The binding site on PasA, a protein from Porticoccaceae, poses a mixed chemical problem. Its helices and loops place acidic and small polar side chains beside hydrophobic ones, and a nanobody covering them has to make up for the water it displaces. All structures and binding effects described here were computed, not measured.

The PasA target sequence: MNTYLSAVNQKLCFSKLLLGQLQPEHNCTAQLEEALCESVLSQLFCAYHHYLREVATTYQFNSPESILVVNDLVSCLASINKHPGEAQEMSNLEDNPDSWLCQMLSAYEQLSELPQQKAKTAESSPIAVTQVGQQDDAVTLGEKQLRRWYEHFEEMVDRHRSLMIEC

The starting nanobody, which served as the initial lead: EVQLVESGGGLVQAGGSLRLSCAASGFTSRIVSSYWYRQAPGKEREWVAAIIGEDLLLYADSVKGRFTISRDNSKNTVYLQMNSLKPEDTAVYYCNVTIETRSGINKHYWGQGTQVTVSS

Structure prediction before any mutation:
Amino acid sequence: MNTYLSAVNQKLCFSKLLLGQLQPEHNCTAQLEEALCESVLSQLFCAYHHYLREVATTYQFNSPESILVVNDLVSCLASINKHPGEAQEMSNLEDNPDSWLCQMLSAYEQLSELPQQKAKTAESSPIAVTQVGQQDDAVTLGEKQLRRWYEHFEEMVDRHRSLMIEC
Amino acid sequence: EVQLVESGGGLVQAGGSLRLSCAASGFTSRIVSSYWYRQAPGKEREWVAAIIGEDLLLYADSVKGRFTISRDNSKNTVYLQMNSLKPEDTAVYYCNVTIETRSGINKHYWGQGTQVTVSS
């Protein structure tokens, strides 16, 4: 049983439901809109984290719970002589600061900071300067951006799952 | 600013040994996972070894029994002990680490690489 597959589906479903609440006919206050946007992003991050483990489990790696980032996934699969394109695609996306995935993960990192921590981080700049083009809070949370990230992620998952079944 | 500095590369005869080091700095948290990759001329970058989380040690088949990855958390340094080196091990070796940031999010970082050349 691939319990991570079910968890990915649940988090994508939650993301879609929350995005539905951001439609104009719901007349969200600014504060509610912000809460919903942060909630969508949190669900998308959780879906991605579960998806890394879904891929590991699909290729029969025995310790998927150890996986936190794509490089863990790549290493785990390589140790059992498997090099699936799904893992390589995600690795390339995480390494490309202009990709939807890198941007989504960066936005989530900023989201999890406390207000006082955000003020300190903004003053001293984020420590991860290796992403020069996006480091200074270039990403702004909004319904349209979150919907685009959801669509990219859903497309990637659907395409990957079709390939994993055929293999 | 997170920085990774690899060292210990160089020229060695087949059968010899080298120890690579990767010193990580510029953060106040901890290394969560550590990885070594290599890239030979004209080839794609290839995974070599990893420490996943606390102590899950993984090796590519081509290096099992010859290479040992280790980590000294007090120095934020990752090592790759390479024994019984072969000309096929000639490559630029890259350190990669996953670090837990101040906010508790895990991010990965790459070093600039160190050249290892094994002569026959």

Residues are numbered sequentially along each chain, not by an antibody scheme. Every swap was made in the nanobody.

## Round 1: positions 33, 35 and 96

Ser33 to Phe and Tyr35 to Trp replaced CDR1 hydrogen-bond partners of PasA Asp72, while Asn96 to Leu replaced a CDR3 partner of PasA Asn71. When these swaps were introduced, the predicted complex was far weaker. No reliable pose emerged, possibly because bulky, greasy groups left the target's polar pair unsatisfied.

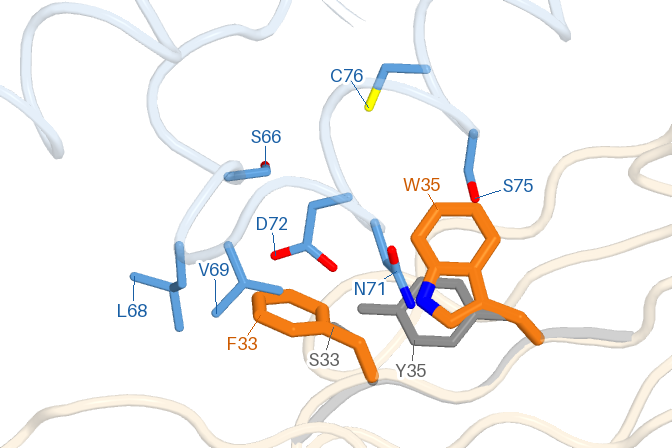
Tyr35 to Trp and Ser33 to Phe, overlaid on the earlier pose near PasA Asn71 and Asp72, with old side chains gray, new ones orange and target residues blue. The close-ups each come from a single predicted structure, whose polar contacts are dashed; the text follows the consensus of the predictions, so the two can differ.

## Round 2: positions 33 and 109

Ser33 to Asp again changed a partner of PasA Asp72, and Tyr109 to Arg changed a CDR3 residue without a lasting contact. Relative to the current lead, the pair was predicted to bind far worse. Its placement was uncertain, but repulsion between neighboring carboxylates is a plausible cause.

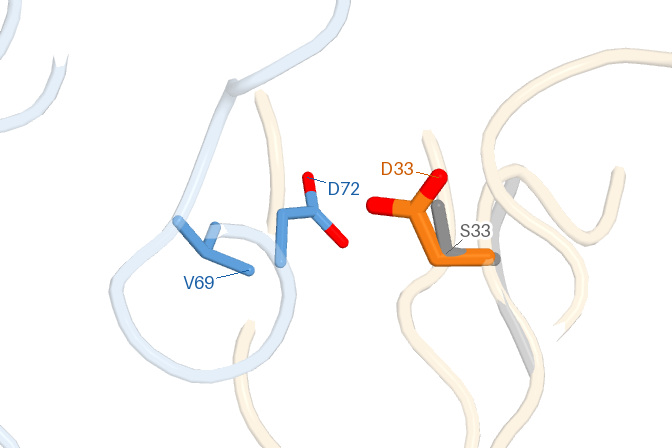
Ser33 to Asp, overlaid on the earlier pose near PasA Val69 and Asp72.

## Round 3: positions 50, 106 and 107

The swaps were Ala50 to Ser, Asn106 to Ile and Lys107 to Gln. Ala50 had grazed PasA Ser75, Asn106 had brushed PasA Leu68 and Val69, and Lys107 had formed a salt bridge with PasA Glu109. Predicted binding stayed put, and the lead was retained. Ser50 hydrogen-bonded to the target's Ser75, perhaps offsetting the lost salt bridge, while Ile106 made only glancing contact.

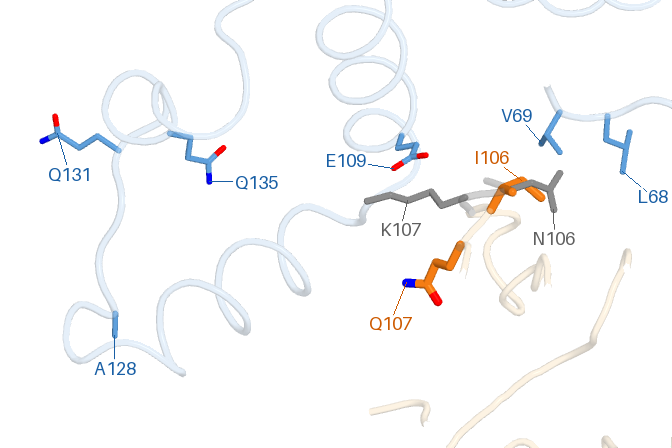
Asn106 to Ile and Lys107 to Gln, with PasA Leu68, Val69 and Glu109.

## Round 4: positions 56, 98 and 107

Leu56 to Met, Thr98 to Ala and Lys107 to Arg altered residues lying against PasA Phe61, Val69 and Glu109, respectively. With these in place, the modelled complex was tighter, and it became the current lead.

Met56 only skimmed the target, Ala98 kept its contact, and Arg107 preserved the salt bridge. The nanobody's Tyr35 gained a hydrogen bond to the backbone of PasA Asp72, and its Thr101 and His108 added packing. The loops may have settled better, though no swap can be credited individually.

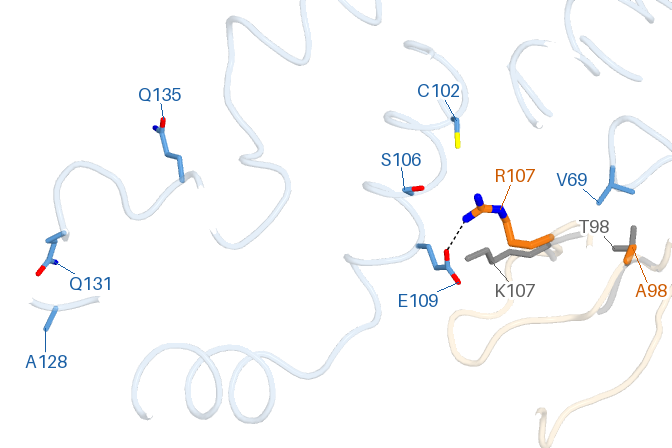
Lys107 to Arg and Thr98 to Ala, with PasA Val69 and Glu109.

## Round 5: positions 103 and 108

Ser103 to Gln changed a residue resting on PasA Glu109. His108 to Asn changed one that touched PasA Val69 and Asn71 and hydrogen-bonded to the latter's backbone. Compared with the current lead, this pair was expected to bind better, and both swaps were carried forward.

Gln103 reached PasA Ser112, and the smaller Asn108 kept the histidine's contacts. Nanobody Asn106 and Arg107 gained packing, so a snugger CDR3 may have outweighed contacts lost in CDR1 and CDR2.

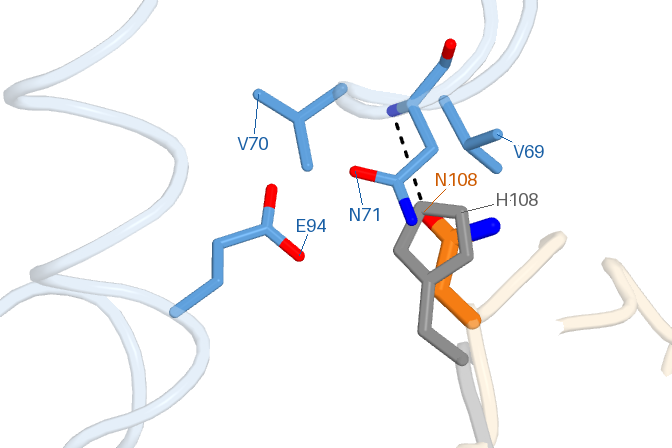
His108 to Asn, with PasA Val69 and Asn71.

## Round 6: positions 35, 58 and 107

Tyr35 to Phe removed the hydroxyl bonded to PasA Asp72, Leu58 to Ile reshaped a CDR2 contact with PasA Cys76 and Ser79, and Arg107 to Ser removed the charge facing PasA Glu109. Computed binding fell steeply. There was no dependable pose, perhaps because two polar anchors went at once.

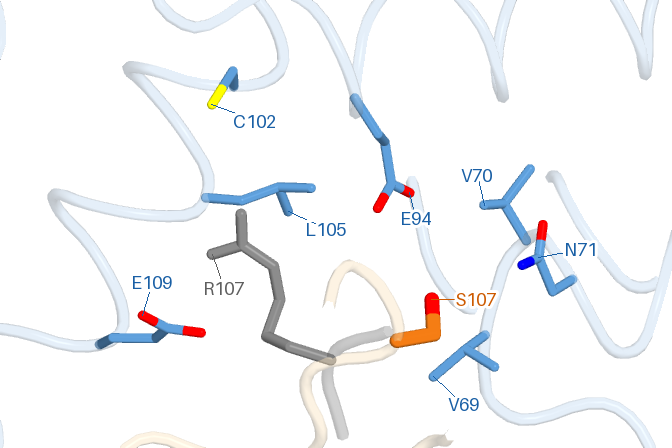
Arg107 to Ser, overlaid on the earlier pose near PasA Leu105 and Glu109.

## Round 7: positions 103, 105 and 106

The swaps were Gln103 to Asn, Ile105 to Tyr and Asn106 to Phe. On PasA, the old residues had touched Ser112, the Phe45/Tyr108/Glu109 patch, and Leu68 and Val69, respectively. Once they were exchanged, the predicted complex was about as tight as before, so the lead stood.

Both rings kept their predecessors' contacts, Tyr105 also reached PasA Leu105, and Asn103 formed hydrogen bonds. This region apparently had room for aromatics, but why the extra contacts brought no gain is unclear.

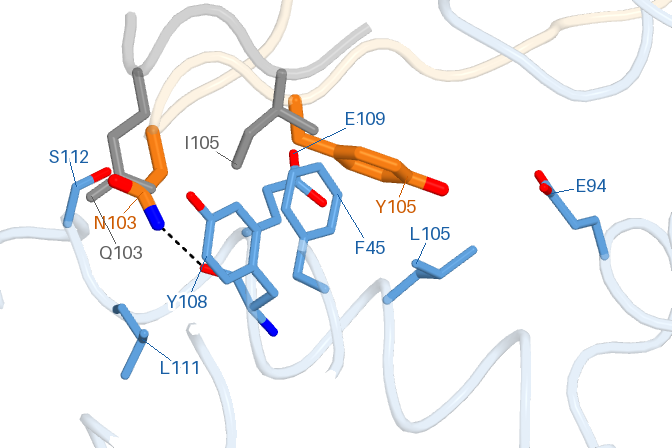
Ile105 to Tyr and Gln103 to Asn, with PasA Phe45, Tyr108 and Ser112.

## Round 8: positions 56, 58 and 107

Met56 to Gln changed a light contact near PasA Phe61, Leu58 to Thr shortened the residue on PasA Cys76 and Ser79, and Arg107 to Glu reversed the charge facing PasA Glu109. Against the current lead, predicted binding was much worse. No trustworthy pose was found; poorer hydrophobic packing and charge repulsion could both have contributed.

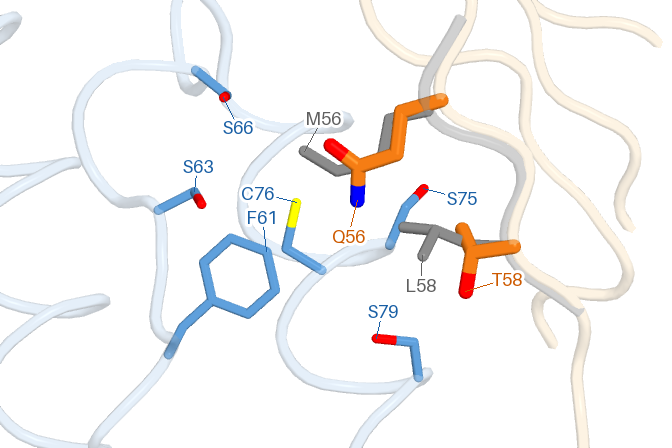
Met56 to Gln and Leu58 to Thr, overlaid on the earlier pose near PasA Phe61, Cys76 and Ser79.

## Round 9: positions 52, 103 and 106

Ile52 to His, Gln103 to Tyr and Asn106 to Trp put rings where the nanobody had touched PasA Asp72, Ser112 and the Leu68/Val69 pair, respectively. Modelled binding went down sharply.

His52 hydrogen-bonded to PasA Ser66 and Asp72, and Trp106 met PasA His49 and Leu68, but Tyr103 lost contact. Framework residues Trp47 and Asp61 lost their hydrogen bonds to PasA Ser75 and Asn81, suggesting that the added bulk shifted the nanobody.

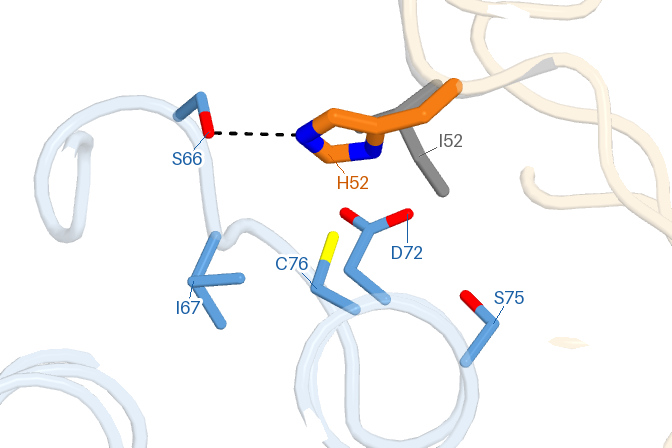
Ile52 to His, with PasA Ser66, Asp72 and Cys76.

## Round 10: positions 35, 58 and 108

Tyr35 to Val and Asn108 to Leu replaced hydrogen-bond partners of PasA Asp72 and the Asn71 backbone, and Leu58 to Gln altered the contact with PasA Cys76 and Ser79. These swaps gave a far weaker predicted complex.

Val35 and Leu108 still touched PasA Asn71 but had no polar side-chain groups to offer, and Gln58 kept only PasA Ser79. Packing alone apparently could not replace the hydrogen bonds.

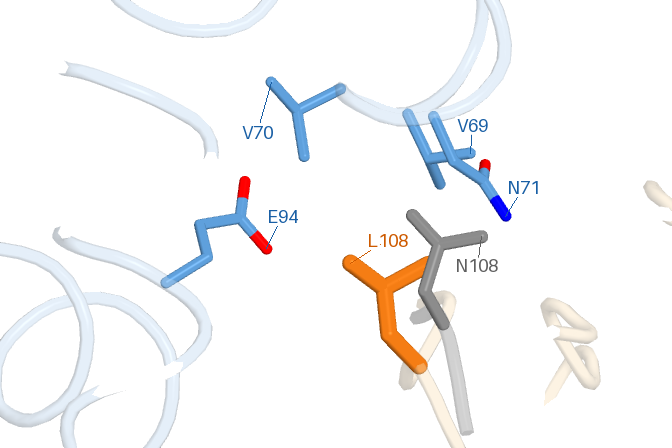
Asn108 to Leu, with PasA Val69 and Asn71.

## Round 11: positions 35, 102 and 105

Tyr35 to Phe, at PasA Asn71 and Asp72, came with Arg102 to Pro, which changed a faint contact with PasA Ser112, and Ile105 to Val, on the patch around PasA Phe45. Relative to the current lead, the variant was expected to bind far worse.

Val105 kept its contacts and Pro102 had no stable ones. Phe35 lay against PasA Asp72 without a hydroxyl to bond with it, and nanobody Asp61 and Asn108 also lost hydrogen bonds. Covering an unpaired carboxylate was probably costly, although proline may also have distorted CDR3.

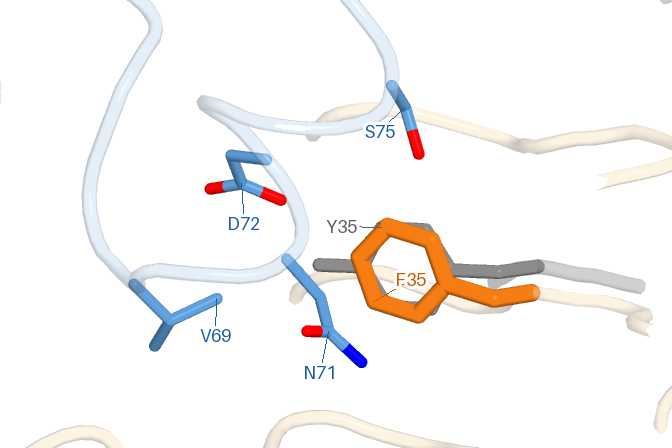
Tyr35 to Phe, with PasA Asn71, Asp72 and Ser75.

## Round 12: positions 33, 50 and 108

Ser33 to Gly and Asn108 to Leu removed groups bonded to PasA Asp72 and Asn71, while Ala50 to Ile enlarged a residue just touching PasA Ser75. Predicted binding dropped a long way, and no clear pose remained. Lost hydrogen bonds, crowding at position 50 or both may explain it.

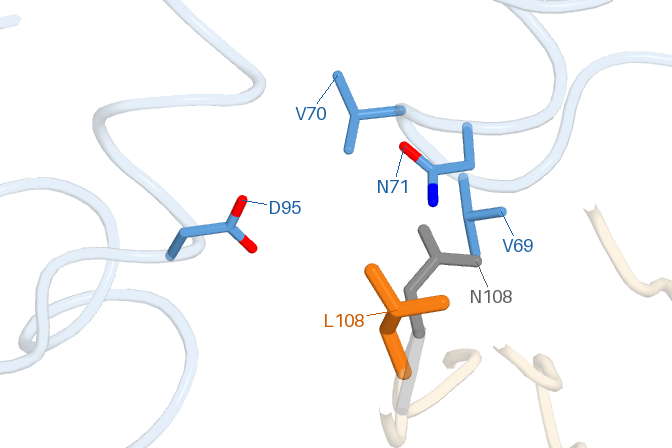
Asn108 to Leu, overlaid on the earlier pose near PasA Val69 and Asn71.

## Round 13: positions 105, 106 and 107

The swaps were Ile105 to Thr on the PasA Phe45 patch, Asn106 to Leu beside PasA Leu68 and Val69, and Arg107 to Glu opposite PasA Glu109. When they were introduced, the computed complex was weaker.

Leu106 kept its packing, Thr105 traded its own for a hydrogen bond to PasA Glu109, and Glu107 disengaged. Nanobody Ser33 and Asn108 lost hydrogen bonds too. The one new bond probably could not repay these losses.

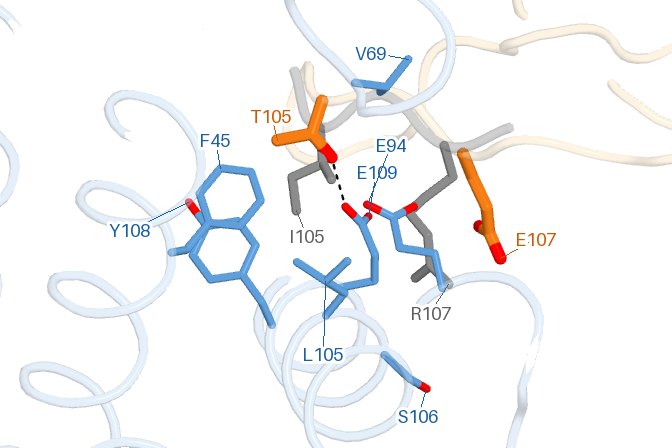
Ile105 to Thr and Arg107 to Glu, with PasA Phe45, Tyr108 and Glu109.

## Round 14: positions 50 and 98

Ala50 to Arg lengthened the residue beside PasA Ser75, and Ala98 to Thr restored the original side chain on PasA Val69. Compared with the current lead, this pair was predicted to bind far worse. No convincing pose appeared. Since earlier leads had accommodated Thr98, crowding by arginine is the likelier cause.

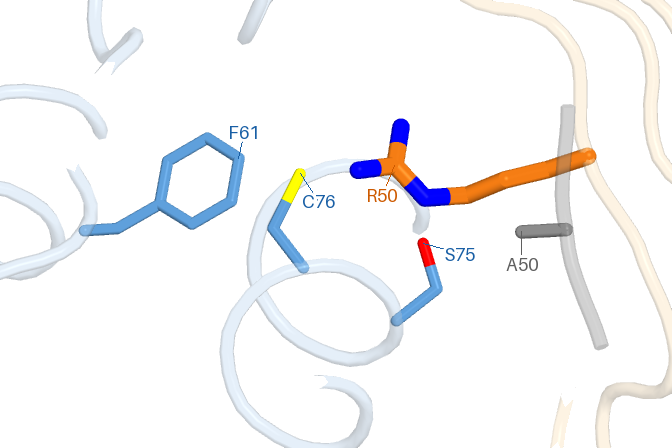
Ala50 to Arg, with PasA Phe61, Ser75 and Cys76.

## Round 15: positions 35, 52 and 107

Tyr35 to Ser and Ile52 to Thr shrank two residues touching PasA Asp72, and Arg107 to Lys restored the original partner of PasA Glu109. Expected binding declined greatly.

Ser35 and Thr52 made only slight contact, and Lys107 had no lasting partner. Lysine had formed the salt bridge in the starting design, so the likelier problem was the smaller residues, with serine too short to stand in for tyrosine.

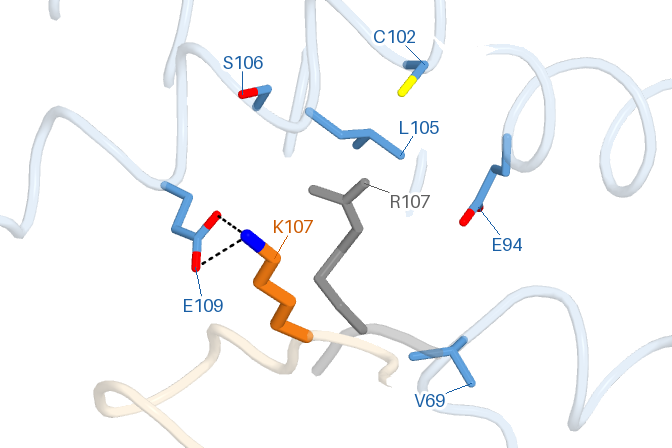
Arg107 to Lys, with PasA Leu105, Ser106 and Glu109.

## Round 16: positions 35, 58 and 107

Tyr35 to Leu, Leu58 to Pro and Arg107 to Asn replaced the residues meeting PasA Asp72, Cys76 and Glu109, respectively. With all three present, the modelled complex was far weaker and had no settled pose. Besides the loss of polar partners, proline may have disrupted the strand carrying it.

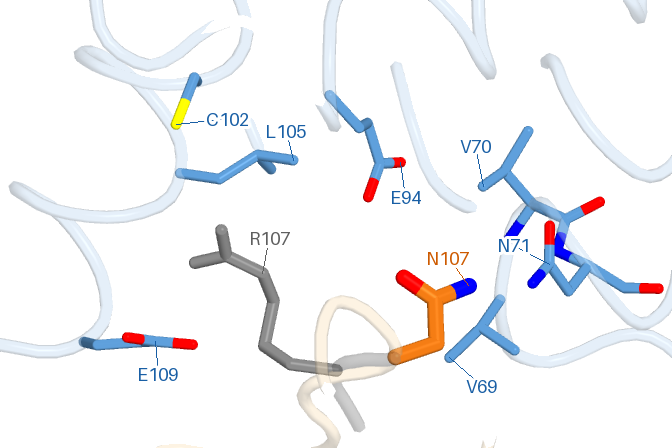
Arg107 to Asn, overlaid on the earlier pose near PasA Leu105 and Glu109.

## Round 17: positions 103, 105 and 107

Gln103 to Glu, Ile105 to Leu and Arg107 to Ile changed the contacts with PasA Ser112, the Phe45 patch and Glu109, respectively. Relative to the current lead, predicted binding was worse.

Leu105 preserved the packing, but Glu103 lost contact and Ile107 touched PasA Glu109 without a salt bridge. Making CDR3 more negative near this acid probably hurt.

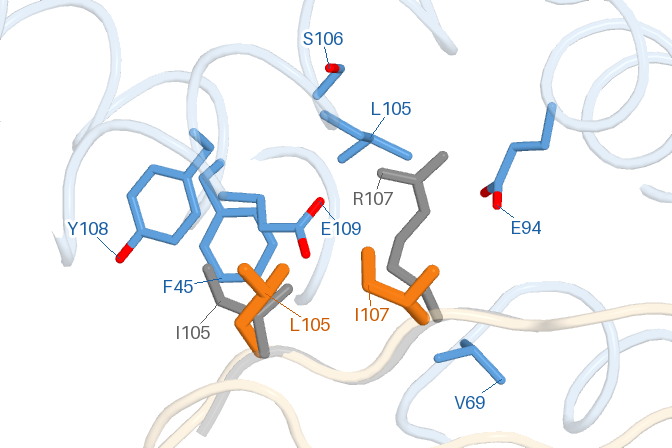
Ile105 to Leu and Arg107 to Ile, with PasA Phe45, Tyr108 and Glu109.

## What the predictions favor

The best design came from round 5 and was predicted to bind better than the start, with a confidently modelled interface. It carried Leu56 to Met, Thr98 to Ala, Ser103 to Gln, Lys107 to Arg and His108 to Asn.

Its sequence: EVQLVESGGGLVQAGGSLRLSCAASGFTSRIVSSYWYRQAPGKEREWVAAIIGEDMLLYADSVKGRFTISRDNSKNTVYLQMNSLKPEDTAVYYCNVAIETRQGINRNYWGQGTQVTVSS

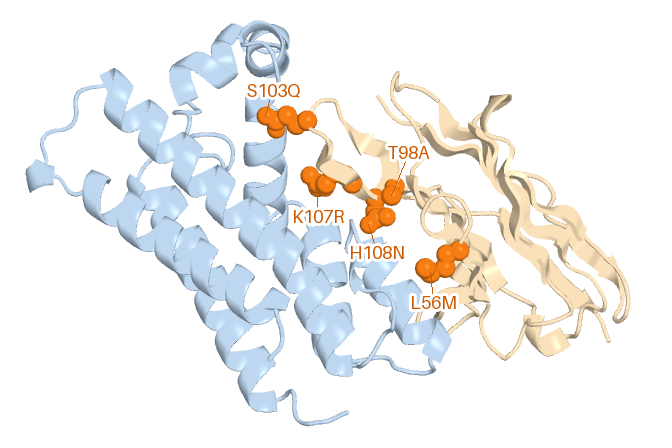
The final complex, with PasA pale blue, the nanobody pale orange and side chains that differ from the start as orange spheres.

Because swaps always came in groups, each preference is an inference. Above all, the predictions favor hydrogen-bond partners for PasA Asn71 and Asp72, supplied by nanobody Ser33, Tyr35, Asn96 and Asn108. Every variant that replaced Ser33 or Tyr35, or put leucine at 108, had far weaker predicted binding.

Around that polar center, they favor keeping Leu58 on PasA Cys76 and Ser79, Ile52 beside PasA Asp72, and the framework hydrogen bonds from Trp47, Asp61 and Trp110. In CDR3, they favor isoleucine or tyrosine at 105 for the Phe45 patch and arginine at 107 for PasA Glu109, although that salt bridge was dispensable in one combination. Position 106 appeared more permissive.

The changes to avoid are anything bulkier than alanine or serine at position 50, acidic side chains facing PasA Asp72 or Glu109, and hydrophobic replacements for the hydrogen-bond partners at the polar center.